Substitutions in a nanobody designed against 2-hydroxychromene-2-carboxylate isomerase

The target is 2-hydroxychromene-2-carboxylate isomerase from Parvibaculaceae. The site is a largely nonpolar surface formed by a helical stretch and a neighbouring proline-rich loop, and the binder is a 118-residue nanobody (VHH). All structures and effects on binding described here are computed, and experiments would be needed to confirm them.

Target sequence: MTHPDAPFRFYFFLRSPYVWLAAEQLARDGIDVDPIPVVGFVEGTVFGDPVANPPRLAYVIEDIARIAKRMGLALAPPVDPEDWTPVHNVAELAKREGKGLAFVQAAGRARWTQSAVLDDADVLANIAVSVGIDGTAARSAMGDASLRAQMEKAYAPLIEKDQVFGVPFFAFDAGSKTHRYWGQDRIGMMVDDAREMAVL

Starting nanobody sequence: QVKLEESGGGLVQAGGSLRLSCAASGSVKNIFTLGWFRQAPGKEREFVADIIWFAKSPYYADSVKGRFTIYRDNYKNTVYLQMNSLKPEDTAVYYCNAKDFSDLKDYWGQGTQVTVSS

The two are predicted to dock like this:
Amino acid sequence: MTHPDAPFRFYFFLRSPYVWLAAEQLARDGIDVDPIPVVGFVEGTVFGDPVANPPRLAYVIEDIARIAKRMGLALAPPVDPEDWTPVHNVAELAKREGKGLAFVQAAGRARWTQSAVLDDADVLANIAVSVGIDGTAARSAMGDASLRAQMEKAYAPLIEKDQVFGVPFFAFDAGSKTHRYWGQDRIGMMVDDAREMAVL
Amino acid sequence: QVKLEESGGGLVQAGGSLRLSCAASGSVKNIFTLGWFRQAPGKEREFVADIIWFAKSPYYADSVKGRFTIYRDNYKNTVYLQMNSLKPEDTAVYYCNAKDFSDLKDYWGQGTQVTVSS
């Protein structure tokens, strides 16, 4: 659900398996977040690509297999879409309808457990319908350049403010200070810290 | 449940070339990596090269970089190791290895002998 007063900003990009596992954990633990797609680069920054480092990619697969097993989730090999824009446009539509986290969870699950191709129109429409989003609206969002421009304008300042350098990334404000956490394995610590600071 | 079948080994003079192939069968949908290790007499089995299957991403041991090329058949579950500029120290039994995406268990072929004479 989209929660404008949710304490935690959740920065995501659906290629990441850790984004998927974070969404699974957030949903299971009932943790409210404001999901923010990282759909552009802040000038002068580039996220690393683990495909360019095979030992690192092998480690990532081993690591997510351990985490998924502990959650009772089965992996399948992922398939990269040719274009990451469609799935993130549909994620934004879902966010605006209060279904943002549910969509991130469902899309991540489809990618990492069903080898789903996330720029296929039928695949995306079916994922959207599974979380209560109109399939025709999802298909229209996929190629909507105006929606994409709105997303980039809205989210680039937030990404810069929180200095987001990877995903999944979380932030919350306590007074004038922003507290930041990188990684699925930081969710528990973030919740504990927020409770201690009476943000929750 | 992955079965691996190697071929292409043999005797070759130093400076020569051989091409090994490894065909995977059985539960092949979930292959994570497919590649090669080797074991010389009296030595431990060592990594040679592999491909992370879904990413088509090859990786090589330093000792074979520039001389060996690993590549996959797009329509078969088969990986090839082109071995050029062979040296006597490349003499070993070469084992095909697969790692399954879902359980990360290693699967091994029976091995094929490569002998490089001086």
């Amino acid at each position: 659900m989209t929660h404008p007063d949710a304490p935690f900003r959740f920065y995501f990009f659906l290629r990441s398996p850790y984004v998927w596992l974070a969404a699974e954990q957030l949903a299971r633990d009932g943790i409210d977040v404001d999901p923010i797609p990282v759909v552009g680069f802040v000038e002068g920054t580039v996220f690393g690509d683990p495909v360019a480092n095979p030992p690192r990619l092998a480690y990532v697969i081993e690591d997510i297999a351990r985490i998924a097993k502990r959650m009772g989730l089965a992996l399948a090999p992922p398939v990269d879409p040719e274009d990451w824009t469609p799935v993130h446009n549909v994620a934004e539509l879902a966010k605006r309808e209060g279904k943002g986290l549910a969509f991130v969870q469902a899309a991540g699950r489809a990618r990492w457990t069903q080898s789903a191709v996330l720029d296929d129109a039928d695949v995306l429409a079916n994922i959207a319908v599974s979380v209560g989003i109109d399939g025709t609206a999802a298909r229209s969002a996929m190629g909507d350049a105006s929606l994409r421009a709105q997303m980039e304008k809205a989210y680039a300042p937030l990404i810069e403010k929180d200095q987001v350098f990877g995903v999944p990334f979380f932030a919350f404000d306590a007074g004038s200070k922003t507290h930041r956490y990188w990684g699925q394995d930081r969710i528990g610590m973030m919740v504990d810290d927020a409770r201690e600071m009476a943000v929750l | 449940q992955v079965k691996l079948e190697e071929s292409g080994g043999g005797l070759v003079q130093a400076g020569g070339s051989l091409r090994l192939s490894c065909a995977a069968s059985g539960s092949v949908k979930n292959i994570f990596t497919l590649g090669w290790f080797r074991q010389a007499p009296g030595k431990e089995r060592e990594f040679v090269a592999d491909i992370i299957w879904f990413a088509k991403s090859p990786y090589y041991a330093d000792s074979v970089k520039g001389r060996f090329t690993i590549y996959r058949d797009n329509y078969k579950n088969t990986v090839y190791l082109q071995m050029n500029s062979l040296k006597p120290e490349d003499t070993a039994v070469y084992y095909c290895n697969a790692k399954d995406f879902s359980d990360l268990k290693d699967y091994w072929g029976q091995g094929t002998q490569v002998t490089v004479s001086s």

Residues are numbered sequentially along each chain, without an antibody numbering scheme, and all substitutions are in the nanobody. At the start, Phe32 in CDR1 rests on target Ala58 and Ile61. CDR2 covers target Val51, Pro54, Pro55 and Leu57, with its Phe54 also reaching Ile61 and Pro78. In CDR3, Phe101 bridges target Ile61 and the loop from Leu75 to Pro78, while Leu104 lies against target Glu62 and Ala65.

1. With valine in place of Ile52 and phenylalanine in place of Ser102, predicted binding stays about the same. Position 52 trades target Pro54 for Val51 and keeps Leu57. Phe102 lies on target Pro77, whereas serine only grazed Leu75. The pose shifts, and Phe54 gains a backbone hydrogen bond to target Asp80 as Ser57 loses its bond to target Val51. Gains and losses may cancel, and the starting design remains the current lead.

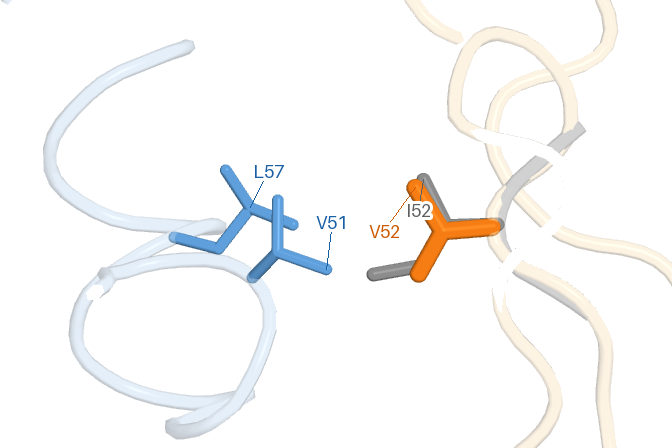
Valine in place of Ile52 beside target Val51 and Leu57, with the old binder laid onto the new pose (old side chain gray, new one orange, target residues blue). Each close-up shows one of several predicted models, with close polar atoms joined by dashes; the description keeps to bonds found in a majority of the models.

2. With leucine in place of Phe32, valine in place of Ile52 and threonine in place of Ser57, modelled binding improves. Position 32 keeps target Ile61 and exchanges Ala58 for Leu57. Val52 again meets target Val51 and Leu57, and Thr57 packs against that valine where serine bonded to its backbone. The pose shifts, again giving Phe54 the backbone bond to target Asp80. Compact, branched side chains plausibly suit this aliphatic patch, and all three are carried forward.

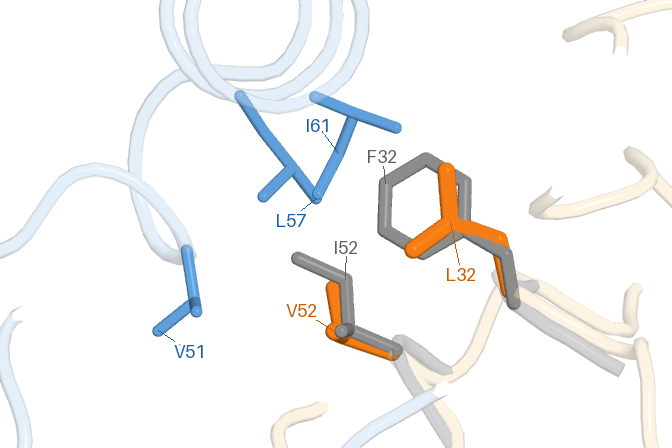
Valine in place of Ile52 and leucine in place of Phe32 beside target Val51, Leu57 and Ile61, with the old binder laid onto the new pose.

3. The mutant with phenylalanine in place of Leu104 is predicted to be a weaker binder than the current lead. Both side chains touch Ile61 and Glu62 on the target helix, so the contacts do not explain the decline. Leucine is retained.

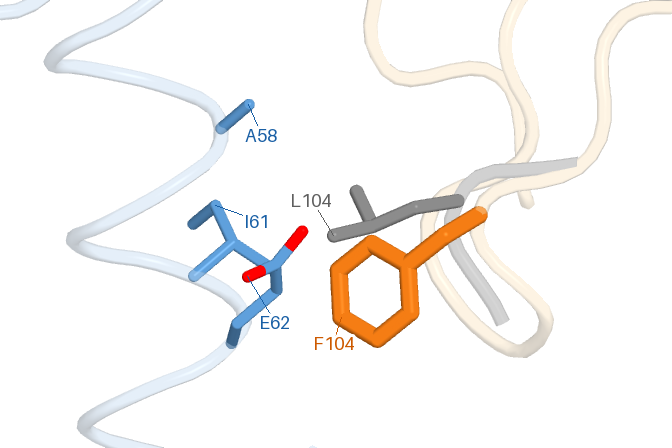
Phenylalanine in place of Leu104, with target Ala58, Ile61 and Glu62.

4. Introducing phenylalanine in place of Leu32 brings a decline in computed binding. Leucine sits against target Leu57 and Ile61, whereas the mutant cannot be placed reliably on the target. This single reversal supports leucine in the present background, although the ring was accommodated in the starting design and in mutant 1.

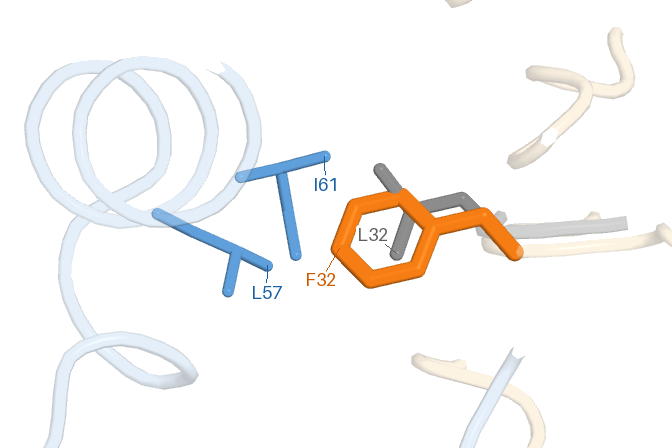
Phenylalanine in place of Leu32, with target Leu57 and Ile61.

5. With leucine in place of Lys29, leucine in place of Phe101 and tryptophan in place of Leu104, predicted affinity comes out far behind the current lead. Lys29 in CDR1 only brushed target Pro77, but Phe101 spanned helix and loop, and Leu104 met target Ile61 and Glu62. No dependable pose emerges. Losing the bridging ring or crowding the helix with tryptophan could be responsible, but the effects cannot be separated.

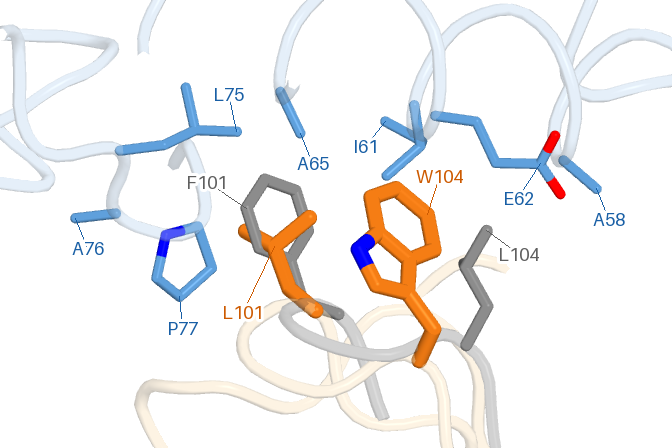
Leucine in place of Phe101 and tryptophan in place of Leu104, with target residues including Ile61, Glu62, Leu75 and Pro77.

6. With serine in place of Ala55, predicted binding goes up. In CDR2, alanine packed against target Val51, while serine makes only glancing contact with target Arg15, Val51 and Asp80. A small hydroxyl group may better suit this partly charged edge, although no hydrogen bond is seen. Ser55 joins the current lead.

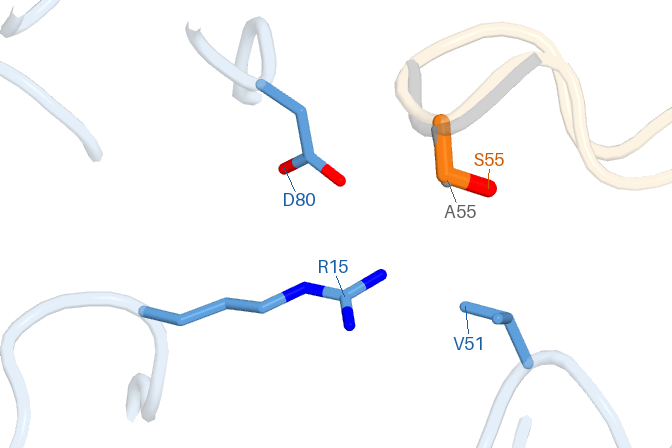
Serine in place of Ala55, with target Arg15, Val51 and Asp80.

7. With arginine in place of Lys29, phenylalanine in place of Ser102 and phenylalanine in place of Leu104, computed binding improves. Arg29 only skims target Pro77 and Ser115. Position 102, previously without a steady partner, now covers target Leu75 and Pro77, while Phe101 gives up target Leu75 and Ala76. Phe104 adds target Ala58 to Ile61 and Glu62, and Phe54 gains target Leu57. Since Phe104 alone was unfavourable in mutant 3, its value seems to depend on its companions, perhaps through shared packing across CDR3. All three substitutions are kept.

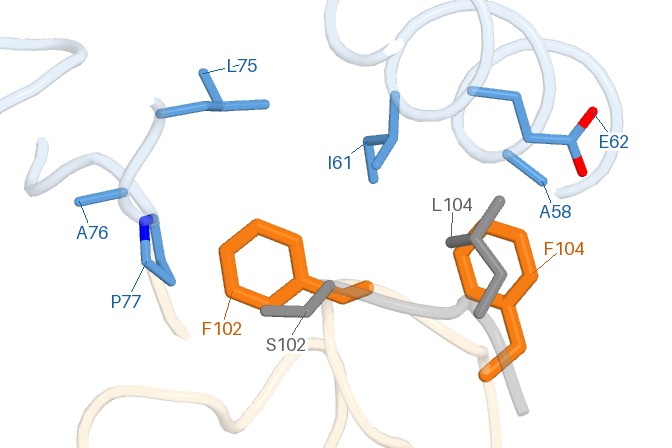
Phenylalanine in place of both Leu104 and Ser102, with target Ala58, Ile61, Glu62 and Leu75 to Pro77.

8. The mutant with glutamine in place of Arg29, isoleucine in place of Phe54 and phenylalanine in place of Ser55 is expected to bind far more weakly than the current lead. Its position on the target is uncertain. Phe54 had lain against target Val51, Leu57, Pro78 and Asp80, while the other two residues made only light contacts. Removing that ring and adding bulk next door are both plausible causes.

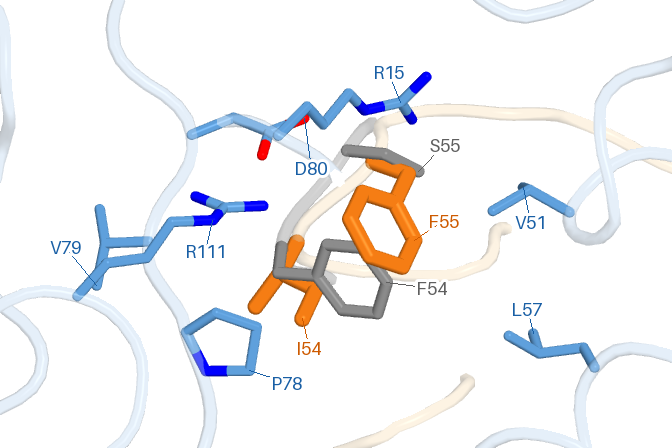
Isoleucine in place of Phe54 and phenylalanine in place of Ser55, with target residues including Arg15, Val51, Leu57, Pro78 and Asp80.

9. Introducing lysine in place of Arg29, alanine in place of Ser55 and leucine in place of Phe102 gives a decline in predicted binding. Lys29 stays marginal at target Pro77, and Ala55 returns to target Val51. Leu102 holds target Leu75 but loses Pro77, although Phe101 regains target Ala76. Undoing the serine favoured in mutant 6 probably contributes, as may the loss of an aromatic ring against proline.

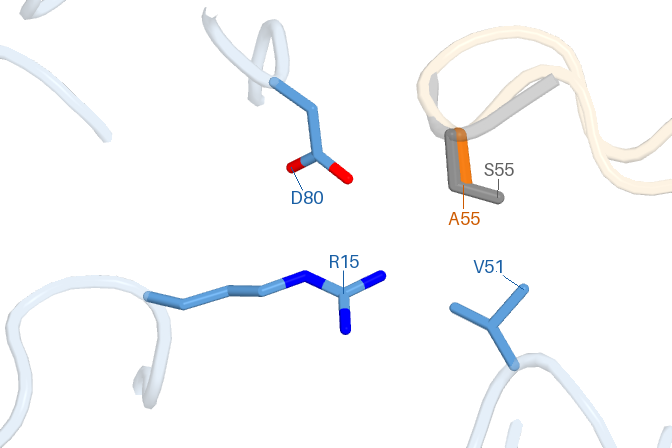
Alanine in place of Ser55, with target Arg15, Val51 and Asp80.

10. With leucine in place of Val52, glutamate in place of Tyr59 and isoleucine in place of Phe101, modelled affinity falls far behind the current lead. Val52 had touched target Leu57, Tyr59 had hydrogen-bonded to the target backbone from Val51 to Asn53, and Phe101 had covered target Ile61, Pro77 and Pro78. The new contacts cannot be assigned with confidence. A charge near backbone carbonyls and the loss of the bridging ring could each be costly.

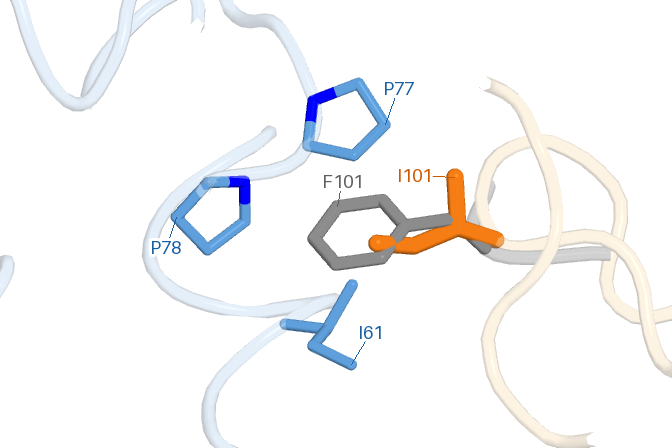
Isoleucine in place of Phe101 beside target Ile61, Pro77 and Pro78, with the mutant laid onto the earlier design's pose.

11. With phenylalanine in place of Asn30, tyrosine in place of Leu32 and arginine in place of Tyr59, computed binding goes down. In CDR1, Phe30 settles on target Pro77, which asparagine hardly reached, and Tyr32 adds target Leu57 to Ile61. Arg59, however, loses tyrosine's hydrogen bonds and its packing against target Ala52 and Pro54, merely grazing Val51 and Pro54. That loss may outweigh the added contacts, and a ring at position 32 may itself be unhelpful, as in mutant 4.

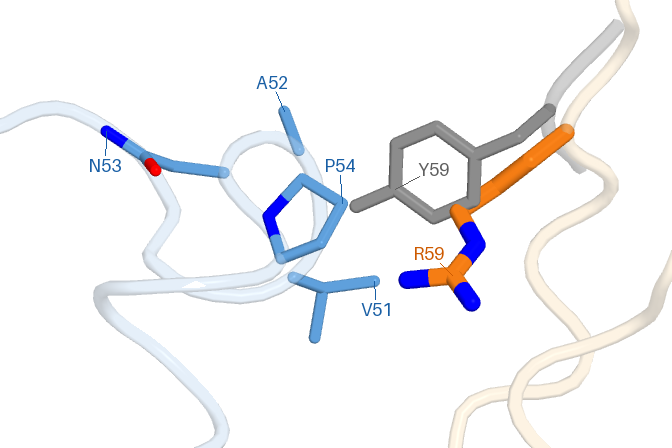
Arginine in place of Tyr59, with target Val51, Ala52, Asn53 and Pro54.

12. With alanine in place of Ser55, leucine in place of Phe104 and threonine in place of Lys105, predicted binding deteriorates. Ala55 again rests on target Val51. Leu104 keeps target Glu62 but loses Ala58 and Ile61, while Phe101 recovers target Leu75. Neither residue at position 105 has a steady partner. Reduced coverage of the helix and the loss of Ser55 are the likelier causes.

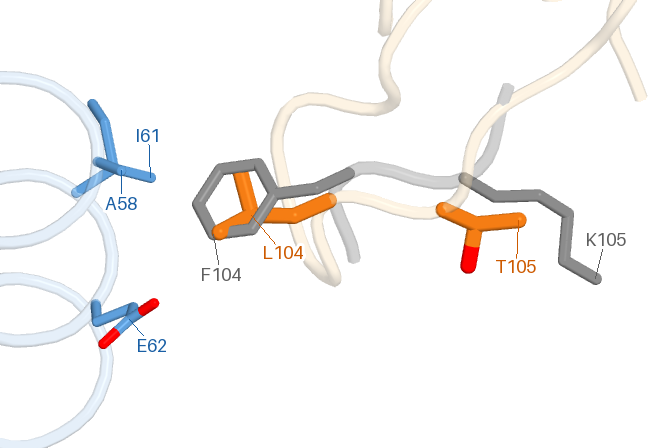
Leucine in place of Phe104 and threonine in place of Lys105, with target Ala58, Ile61 and Glu62.

13. The mutant with asparagine in place of Lys56 and methionine in place of Tyr59 is a stronger predicted binder than the current lead. Lysine's salt bridge to target Glu82 disappears, and Asn56 makes no lasting contact. Met59 retains the packing against target Ala52 and Pro54 without tyrosine's hydrogen bonds. A flexible nonpolar chain may fit this patch well, but the contacts show only losses and do not explain the gain. Both CDR2 substitutions are carried forward.

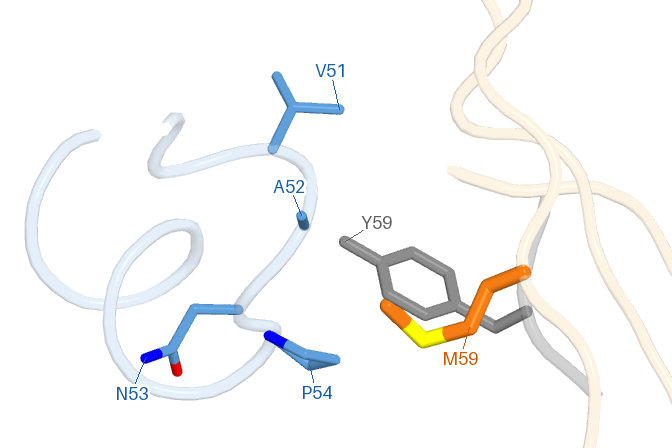
Methionine in place of Tyr59, with target Val51, Ala52, Asn53 and Pro54.

14. Introducing phenylalanine in place of Val52 and histidine in place of Ser55 produces a large decline in expected binding. Valine had nestled against target Val51 and Leu57, and serine had lightly touched target Val51 and Asp80. The mutant has no reliable pose, which suggests that one or both rings are too large for this part of the interface.

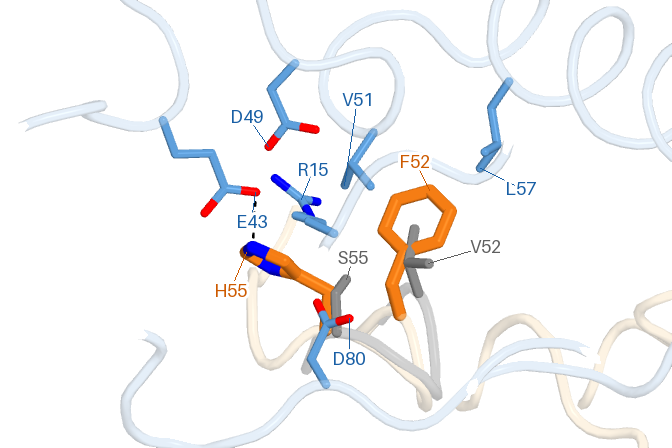
Histidine in place of Ser55 and phenylalanine in place of Val52, with target residues including Arg15, Val51, Leu57 and Asp80.

15. With threonine in place of Phe54, predicted affinity comes out far behind the current lead. Threonine keeps the backbone hydrogen bond to target Asp80 and the contact with Pro78, but loses packing against target Val51, Leu57 and Asp80. Because the bond survives this single substitution, the ring's broad packing appears to be what matters.

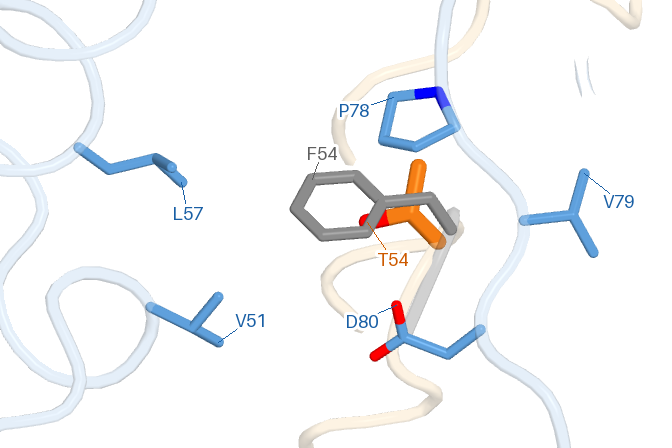
Threonine in place of Phe54, with target Val51, Leu57 and Pro78 to Asp80.

The best design is mutant 13, which also carries the substitutions of mutants 2, 6 and 7. It is predicted to bind far better than the starting nanobody, and its interface is modelled with moderate confidence.

Final nanobody sequence: QVKLEESGGGLVQAGGSLRLSCAASGSVRNILTLGWFRQAPGKEREFVADIVWFSNTPMYADSVKGRFTIYRDNYKNTVYLQMNSLKPEDTAVYYCNAKDFFDFKDYWGQGTQVTVSS

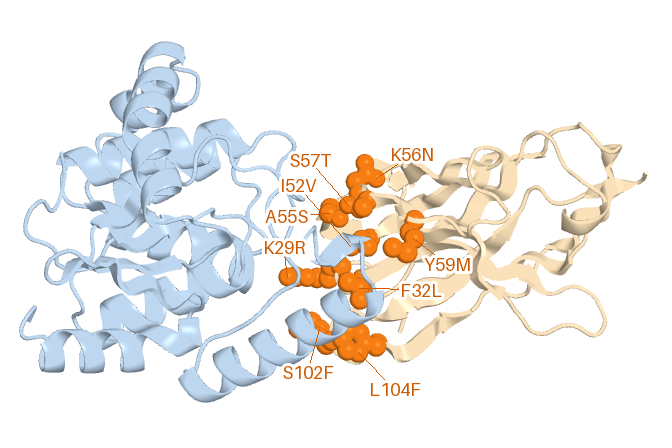
The final complex, with the target pale blue, the nanobody pale orange and side chains that differ from the start as orange spheres.

Against this target, the predictions favour a mostly nonpolar interface that spans helix and loop. The best-supported anchor is Phe54, which covers target Val51, Leu57 and Pro78 and bonds to the backbone of Asp80. Phenylalanines at nanobody positions 101, 102 and 104 cover the target helix around Ile61 and the loop from Leu75 to Pro78, although their support comes from combined substitutions and Phe104 was unfavourable when introduced alone. Around these rings, the models prefer leucine at 32, compact valine and threonine at 52 and 57, a small polar serine at 55, and methionine at 59 together with asparagine at 56. They disfavour shrinking Phe54 or restoring a ring at 32 and, less certainly, aliphatic residues at 101, bulky rings at 52 or 55, and charge at 59. Additional contacts or polar bonds do not by themselves ensure better predicted binding.